# Antibody swaps against a Clostridium DUF3606 domain-containing protein

Target, a DUF3606 domain-containing protein from Clostridium: MLGFKFKRKTGNKTYKAPLNYSIINLDEDDEINWWCKELSCTEEELIDAVNKVGNSTNRVKEYFGEN

Starting antibody Fv, with VH and VL each numbered sequentially: VH: QVQLVQSGAEVKKPGSSVKVSCKASGGSLSSSRVSWVRQAPGQGLEWMGWILVRRGYPNYAQKFQGRVIITADESSNTAYMELNSLKSEDTAVYYCAKPDLDRFRNEGGLGQIPLDIWGQGTMVTVSS VL: DIVLTQTPLSLPVSLGDQASISCRSSQSLVDDGGNISLHWYLQKPGQSPKLLIYKASNRFSGVPDRFSGSGSGTDFTLKISRVEAEDLGVYFCSQSQGYISVTFGAGTKLELK

Predicted starting complex, target first:
Amino acid sequence: MLGFKFKRKTGNKTYKAPLNYSIINLDEDDEINWWCKELSCTEEELIDAVNKVGNSTNRVKEYFGEN
Amino acid sequence: QVQLVQSGAEVKKPGSSVKVSCKASGGSLSSSRVSWVRQAPGQGLEWMGWILVRRGYPNYAQKFQGRVIITADESSNTAYMELNSLKSEDTAVYYCAKPDLDRFRNEGGLGQIPLDIWGQGTMVTVSS
Amino acid sequence: DIVLTQTPLSLPVSLGDQASISCRSSQSLVDDGGNISLHWYLQKPGQSPKLLIYKASNRFSGVPDRFSGSGSGTDFTLKISRVEAEDLGVYFCSQSQGYISVTFGAGTKLELK
């Protein structure tokens, strides 16, 4: 019982991982996108968090209640 | 190298607004964070806020929250700072400034990089 | 906000003197990645600020080696080994930690005796 699977077009970009996981770099588009995926947030939510608590990954996670 | 050229000097009355432009040449603002910094005569430097140009998200210094509007137009490669409800103590030179991200890209923690590209400044005089 | 306190506010010198300028921060300027967000600028009359030292100790391109920066945490120092006439002006320390804000010290005026 073998059927052909249609290949699905993969539409998602692979974002380059952060150079340093302890901080969030708002100056690199791939890092913004990577962190939004990792933290399950929008870019507006991520940028608002960083503007309020700084670029520390731990502080941003605490801001979102993920610590 | 990117250069920032600002709009010319302005004389304003109290209660009015001013909008200063900052046009980049020799490179794009699209990947850049642009800050606005002012300096009253004989005084130090005072940061007003910044904007992530591509994303359109500003961040304002608490002192200016509610009076300053920082915007950018990617298509014209220009950032703007508007200051409302002007008072005589708003008389200052207003600078736009940005990091050179190509210069600092591999420094890690890019949010710690300096403002190494500065516009020439725009004198705004607020007087009756 | 992070407060930067510069001392002295005025530093009279003779040409050839060594000069030393202090900047103290109300909070540590070392981020979770180990980066130091303290920078030094020189502003000459009628000019925009120019970067001298970034991340506490790195000389920016074209800055003479008579300029050096040191420090970590909350205490930072800029030194000029032999002051030249072109070094006169106002020196600012600045912090840019974490995208929350940028702040500047009040400035140190390096001037001839």

All structures and outcomes here were predicted by computation, and none was tested experimentally.

## VH R55G and VL I100W

VH R55, in CDR-H2, formed salt bridges with target D29 and E43 and lay against I32, E43 and I47. VL I100, in CDR-L3, touched target V53 and G54.

Predicted affinity fell sharply, and no reliable binding pose emerged. Glycine may have left a gap, or tryptophan may have been too bulky.

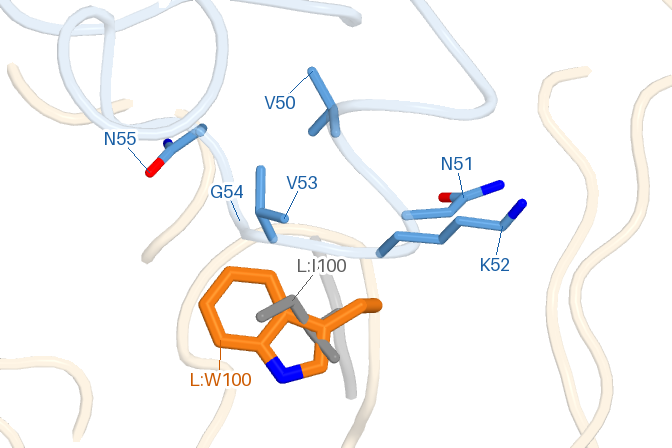
VL I100W beside target V50 to N55, with the old side chain gray, the new one orange and target residues blue. Only one of the repeated predictions is pictured each time, with dashes for its possible hydrogen bonds; a bond that most other predictions lack is treated as absent in the text.

## VH N59H and VH Q112M

VH N59 rested against target N51, while VH Q112, in CDR-H3, only grazed target N55.

The pair was computed to be favorable and became the best design so far. H59 still met N51, and M112 made no consistent target contact. The histidine ring may cover N51 better, but the contacts offered no clear explanation.

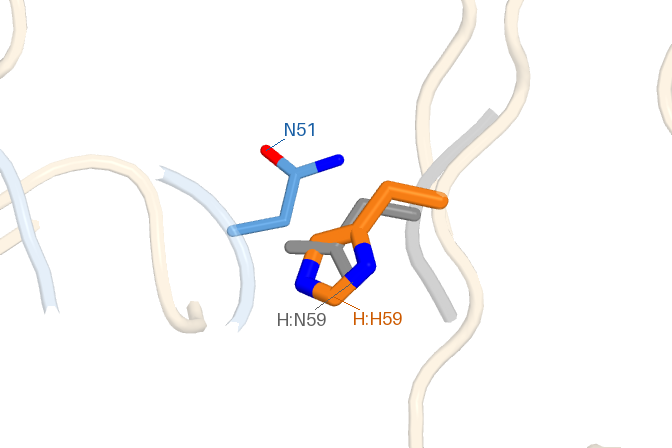
VH N59H beside target N51.

## VH Y57D and VL I100P

VH Y57 had started out hydrogen-bonded to target E43 and lying along helical E43, E44 and I47. VL I100 sat against target V53 and G54.

The calculation strongly disfavored this variant and could not place it with confidence. Aspartate would bring negative charge to an acidic patch, and proline could distort CDR-L3. Either might have been enough.

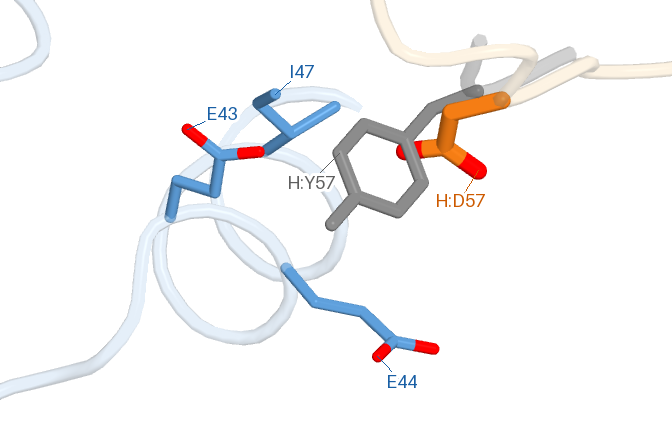
VH Y57D near target E43, E44 and I47, with the variant laid onto the earlier design's pose.

## VH R55Y and VL Y99F

Besides its salt bridges and packing, VH R55 now hydrogen-bonded to target N33 and the D29 backbone. VL Y99 hydrogen-bonded to the target's N25–D27 loop and lay against L26, D27, V50 and N55.

Predicted affinity increased, and both swaps were carried forward. Y55 hydrogen-bonded to D29 and still covered I32, E43 and I47, while F99 nestled against N25, L26, D27 and V50. Elsewhere, VH I113 gained a backbone hydrogen bond to target D27, and VL D32 met target S22. Rings may suit these partly hydrophobic patches well enough to offset the lost polar bonds.

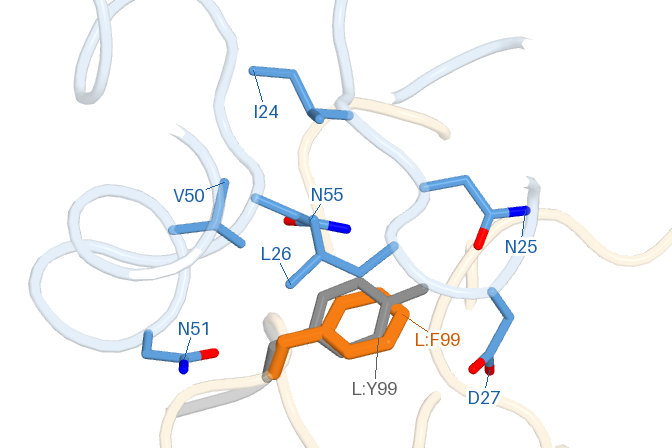
VL Y99F among target I24 to D27, V50, N51 and N55.

## VH G111S and VL D32K

VH G111 skimmed target I23, N25, D27 and N55. VL D32, in CDR-L1, touched target S22 and hydrogen-bonded to S56.

The predicted effect was strongly negative, with no dependable pose. Serine may have crowded a tight spot, while lysine reversed a charge and could not accept a hydrogen bond as aspartate does.

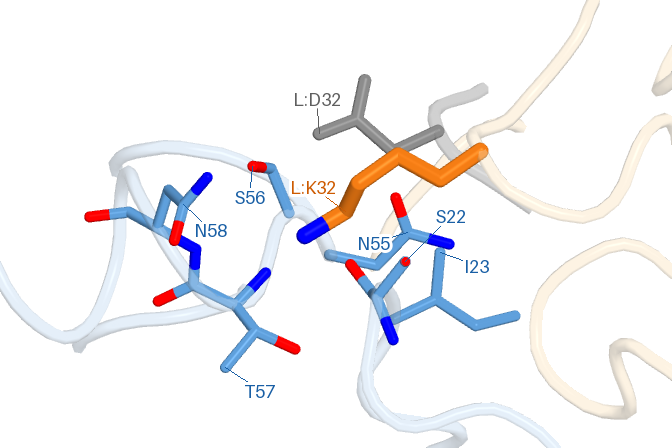
VL D32K near target S22, I23 and N55 to N58, with the variant laid onto the earlier design's pose.

## VL G98L and VL I100L

VL G98 made a backbone-to-backbone hydrogen bond with target N55, and VL I100 lay on target V53 and G54.

Together these swaps were expected to hurt badly. Yet L98 kept the bond and touched G54, L100 additionally reached K52, and VH L52 met target L26. The contacts did not explain the loss, though glycine may permit a loop shape that leucine strains.

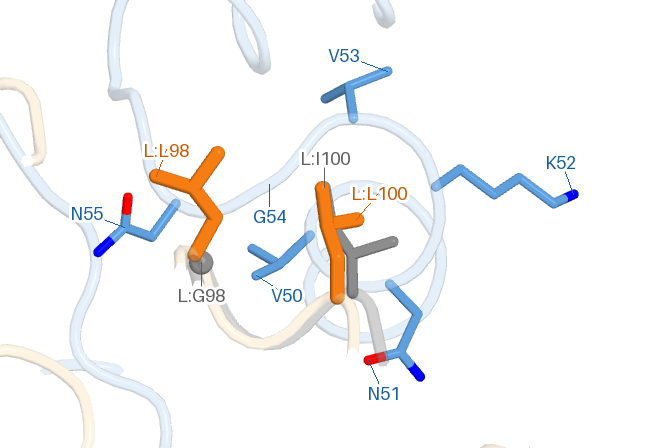
VL G98L and I100L beside target V50 to N55.

## VH W50I and VH G111R

VH W50 only brushed target N51, and VH G111 lay in light contact with target I23, N25, D27 and N55.

Predicted affinity dropped steeply, and the pose became uncertain. Arginine may not fit where glycine sat, and removing tryptophan could have loosened the support for nearby antibody loops.

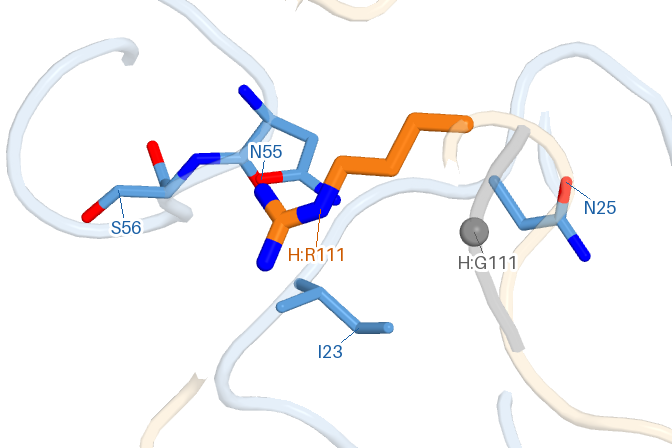
VH G111R near target I23, N25, N55 and S56, with the variant laid onto the earlier design's pose.

## VL D32T and VL G33A

VL D32 contacted target S22 and S56, while its neighbor VL G33 grazed target N20 and I23.

This variant was computed to be highly unfavorable and had no trustworthy pose. A branched threonine and the loss of a flexible glycine may have reshaped CDR-L1.

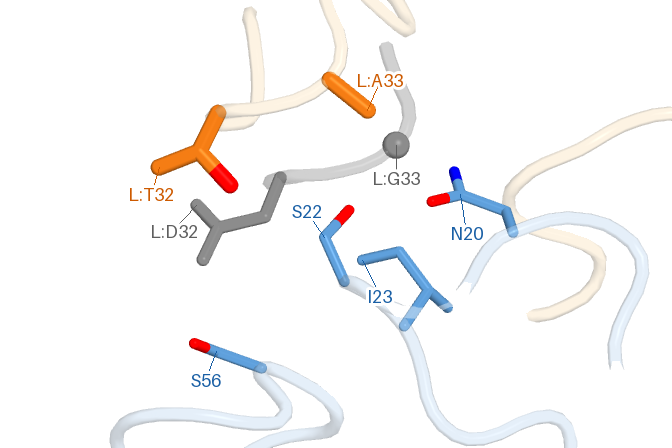
VL D32T and G33A near target N20, S22, I23 and S56.

## VL D32S and VL G98N

VL D32 supplied a hydrogen bond to target S56, and VL G98 a backbone bond to target N55.

The predicted effect was negative. S32 bonded to the S22 backbone instead of S56, while N98 kept its backbone bond and touched G54. VH L110 reached target L19 and N20, but VL D31 lost its hydrogen bond to N55. A weaker hold on N55 and S56 may have outweighed the additions.

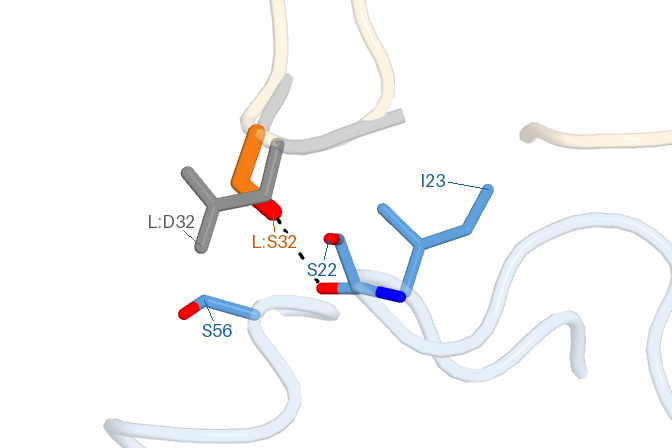
VL D32S beside target S22, I23 and S56.

## VH G111L and VL G33D

Both glycines touched the target lightly, VH G111 at I23, N25, D27 and N55, and VL G33 at N20 and I23.

The pair was heavily disfavored by the calculation, which found no convincing pose. Every replacement of G111 had ended this way, suggesting a need for glycine, although each came with another swap.

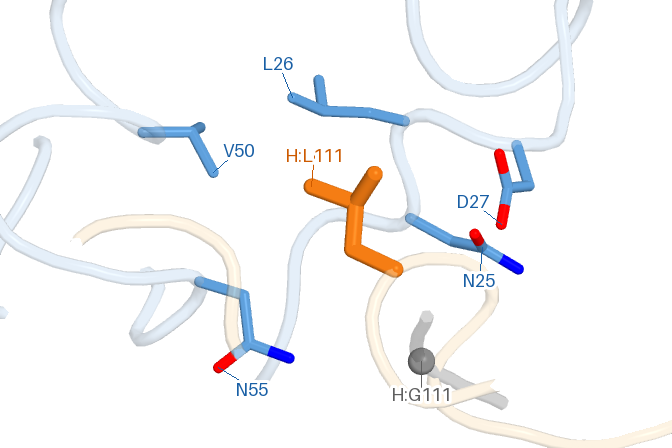
VH G111L near target N25 to D27, V50 and N55, with the variant laid onto the earlier design's pose.

## VH G108P and VH L110G

In CDR-H3, VH G108 had no lasting target contact, and VH L110 just brushed target I23 and N25.

These swaps were expected to help, and the variant became the best design so far. P108 stayed clear of the target and G110 brushed the same residues, so contacts did not account for the gain. Proline may have stiffened the loop while glycine eased a turn.

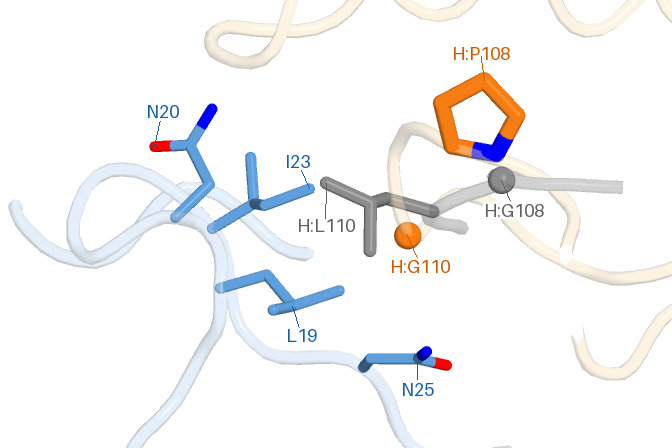
VH G108P and L110G near target L19, N20, I23 and N25.

## VL G33D and VL F99Y

VL G33 skimmed target N20 and I23, and VL F99 sat against target N25, L26, D27 and V50.

Predicted affinity decreased. D33 hydrogen-bonded to N20 and S22, Y99 recovered hydrogen bonds to the N25–D27 loop, and VH Y57 touched target E44. However, VH I113 lost its hold on D27, and VL D31 its bond to N55. The I113 bond had appeared alongside F99, so the tyrosine hydroxyl may compete with it. Since D33 allowed a pose here, G111L was the likelier cause of the earlier lost pose.

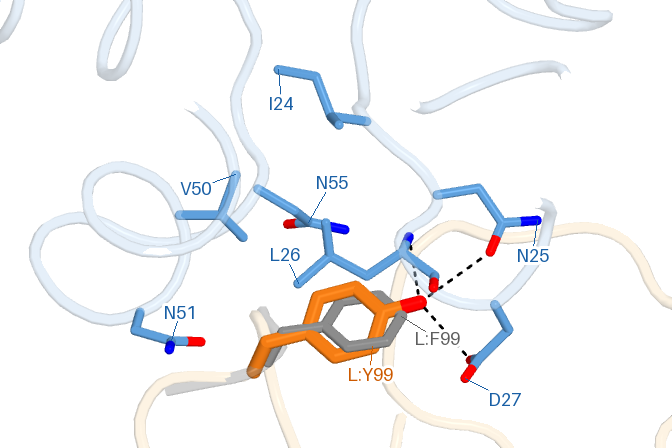
VL F99Y among target I24 to D27, V50, N51 and N55.

## VH R33Y and VL G33N

VH R33, in CDR-H1, formed a salt bridge with target D27. VL G33 lay lightly against target N20 and I23.

The calculation was strongly against this variant. VH Y33 touched and hydrogen-bonded to D27, VL N33 bonded to N20 and S22, and VL F99 reached N55. The salt bridge was gone, as was the bond from VL D31 to N55. A neutral ring is probably a poorer partner for D27, though either swap could have been costly.

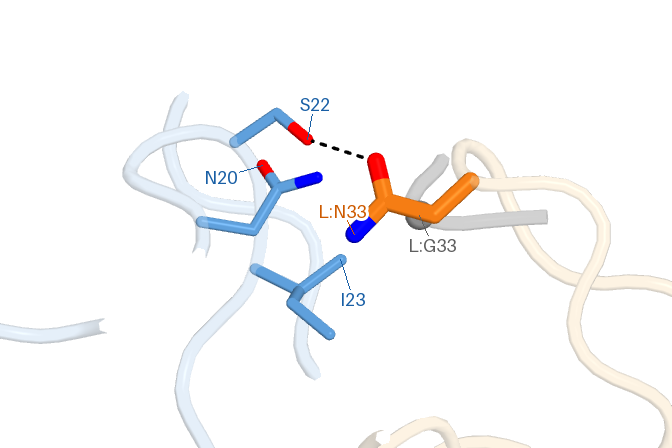
VL G33N beside target N20, S22 and I23.

## VH I113R and VL I100L

VH I113 lay against target D27 and bonded to it through the backbone. VL I100 covered target V53 and G54.

Predicted affinity was essentially unchanged, and neither swap was kept. R113 retained the D27 contacts and added a salt bridge to E28, while L100 also reached K52. An exposed salt bridge may gain little in water. Unless the swaps offset each other, L100 was tolerated, pointing to G98L as the problem in their earlier pairing.

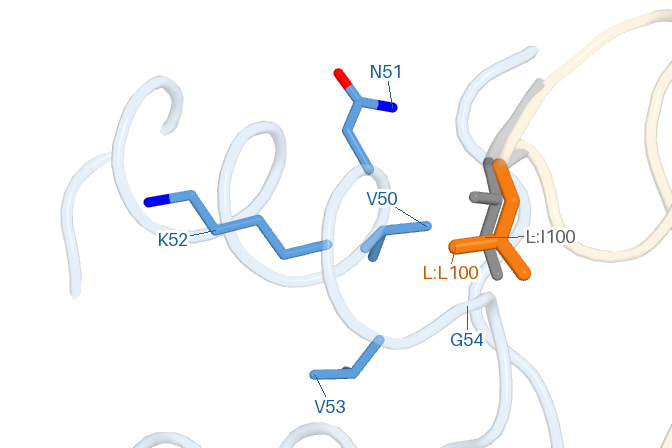
VL I100L beside target V50 to G54.

## VH Y55W and VL G98I

VH Y55 hydrogen-bonded to target D29 and covered I32, E43 and I47. VL G98 bonded to the target N55 backbone.

The predicted effect was large and negative. W55 kept those contacts and pressed against D29, while I98 kept its bond and touched G54 and N55. Contacts alone did not explain this, but every variant replacing G98 had fared worse, consistent with strain in CDR-L3.

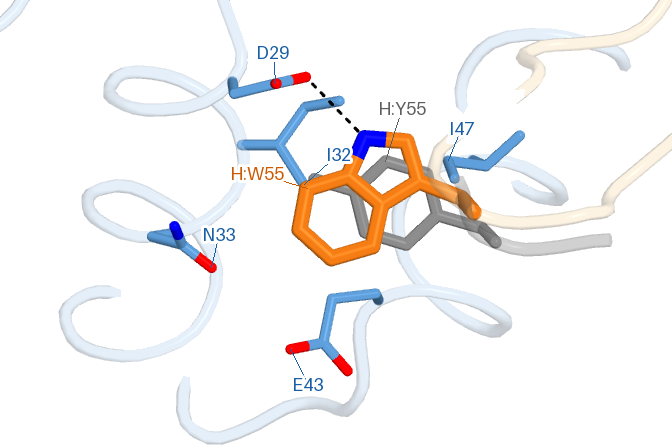
VH Y55W among target D29, I32, N33, E43 and I47.

## What this target wants from a binder

The best design overall carried VH R55Y, N59H, G108P, L110G and Q112M with VL Y99F. Its predicted affinity was far higher than at the start, and its interface was modelled with confidence.

Final sequence: VH: QVQLVQSGAEVKKPGSSVKVSCKASGGSLSSSRVSWVRQAPGQGLEWMGWILVRYGYPHYAQKFQGRVIITADESSNTAYMELNSLKSEDTAVYYCAKPDLDRFRNEPGGGMIPLDIWGQGTMVTVSS VL: DIVLTQTPLSLPVSLGDQASISCRSSQSLVDDGGNISLHWYLQKPGQSPKLLIYKASNRFSGVPDRFSGSGSGTDFTLKISRVEAEDLGVYFCSQSQGFISVTFGAGTKLELK

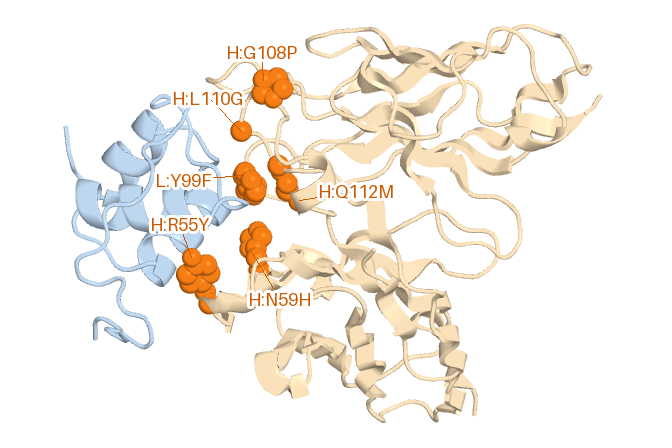
The final complex, with the target pale blue, the binder pale orange and side chains that differ from the start as orange spheres.

Because swaps came in pairs, individual preferences remain inferences. The predictions favor positive charge facing the target's aspartates, with VH R33 at D27 and VH R54 at D29. On the target's helices they favor aromatic side chains: VH Y55 over I32, E43 and I47, VH Y57 over I47 and D48, and VH H59 at N51.

They also favor nonpolar packing, with VL F99 near target L26 and V50, VH L52 on I47, and isoleucine or perhaps leucine at VL 100 against V53 and G54. VH L101 and I113 flank target D27, while VL D31, D32 and the G98 backbone hydrogen-bond to target N55 and S56.

The predictions disfavor variants that replace the glycines at VH 111, VL 33 or VL 98, give up VL D32 or VH R33, or put glycine at VH 55 or aspartate at VH 57. They favor preserving these anchors and small loop residues over simply adding contacts.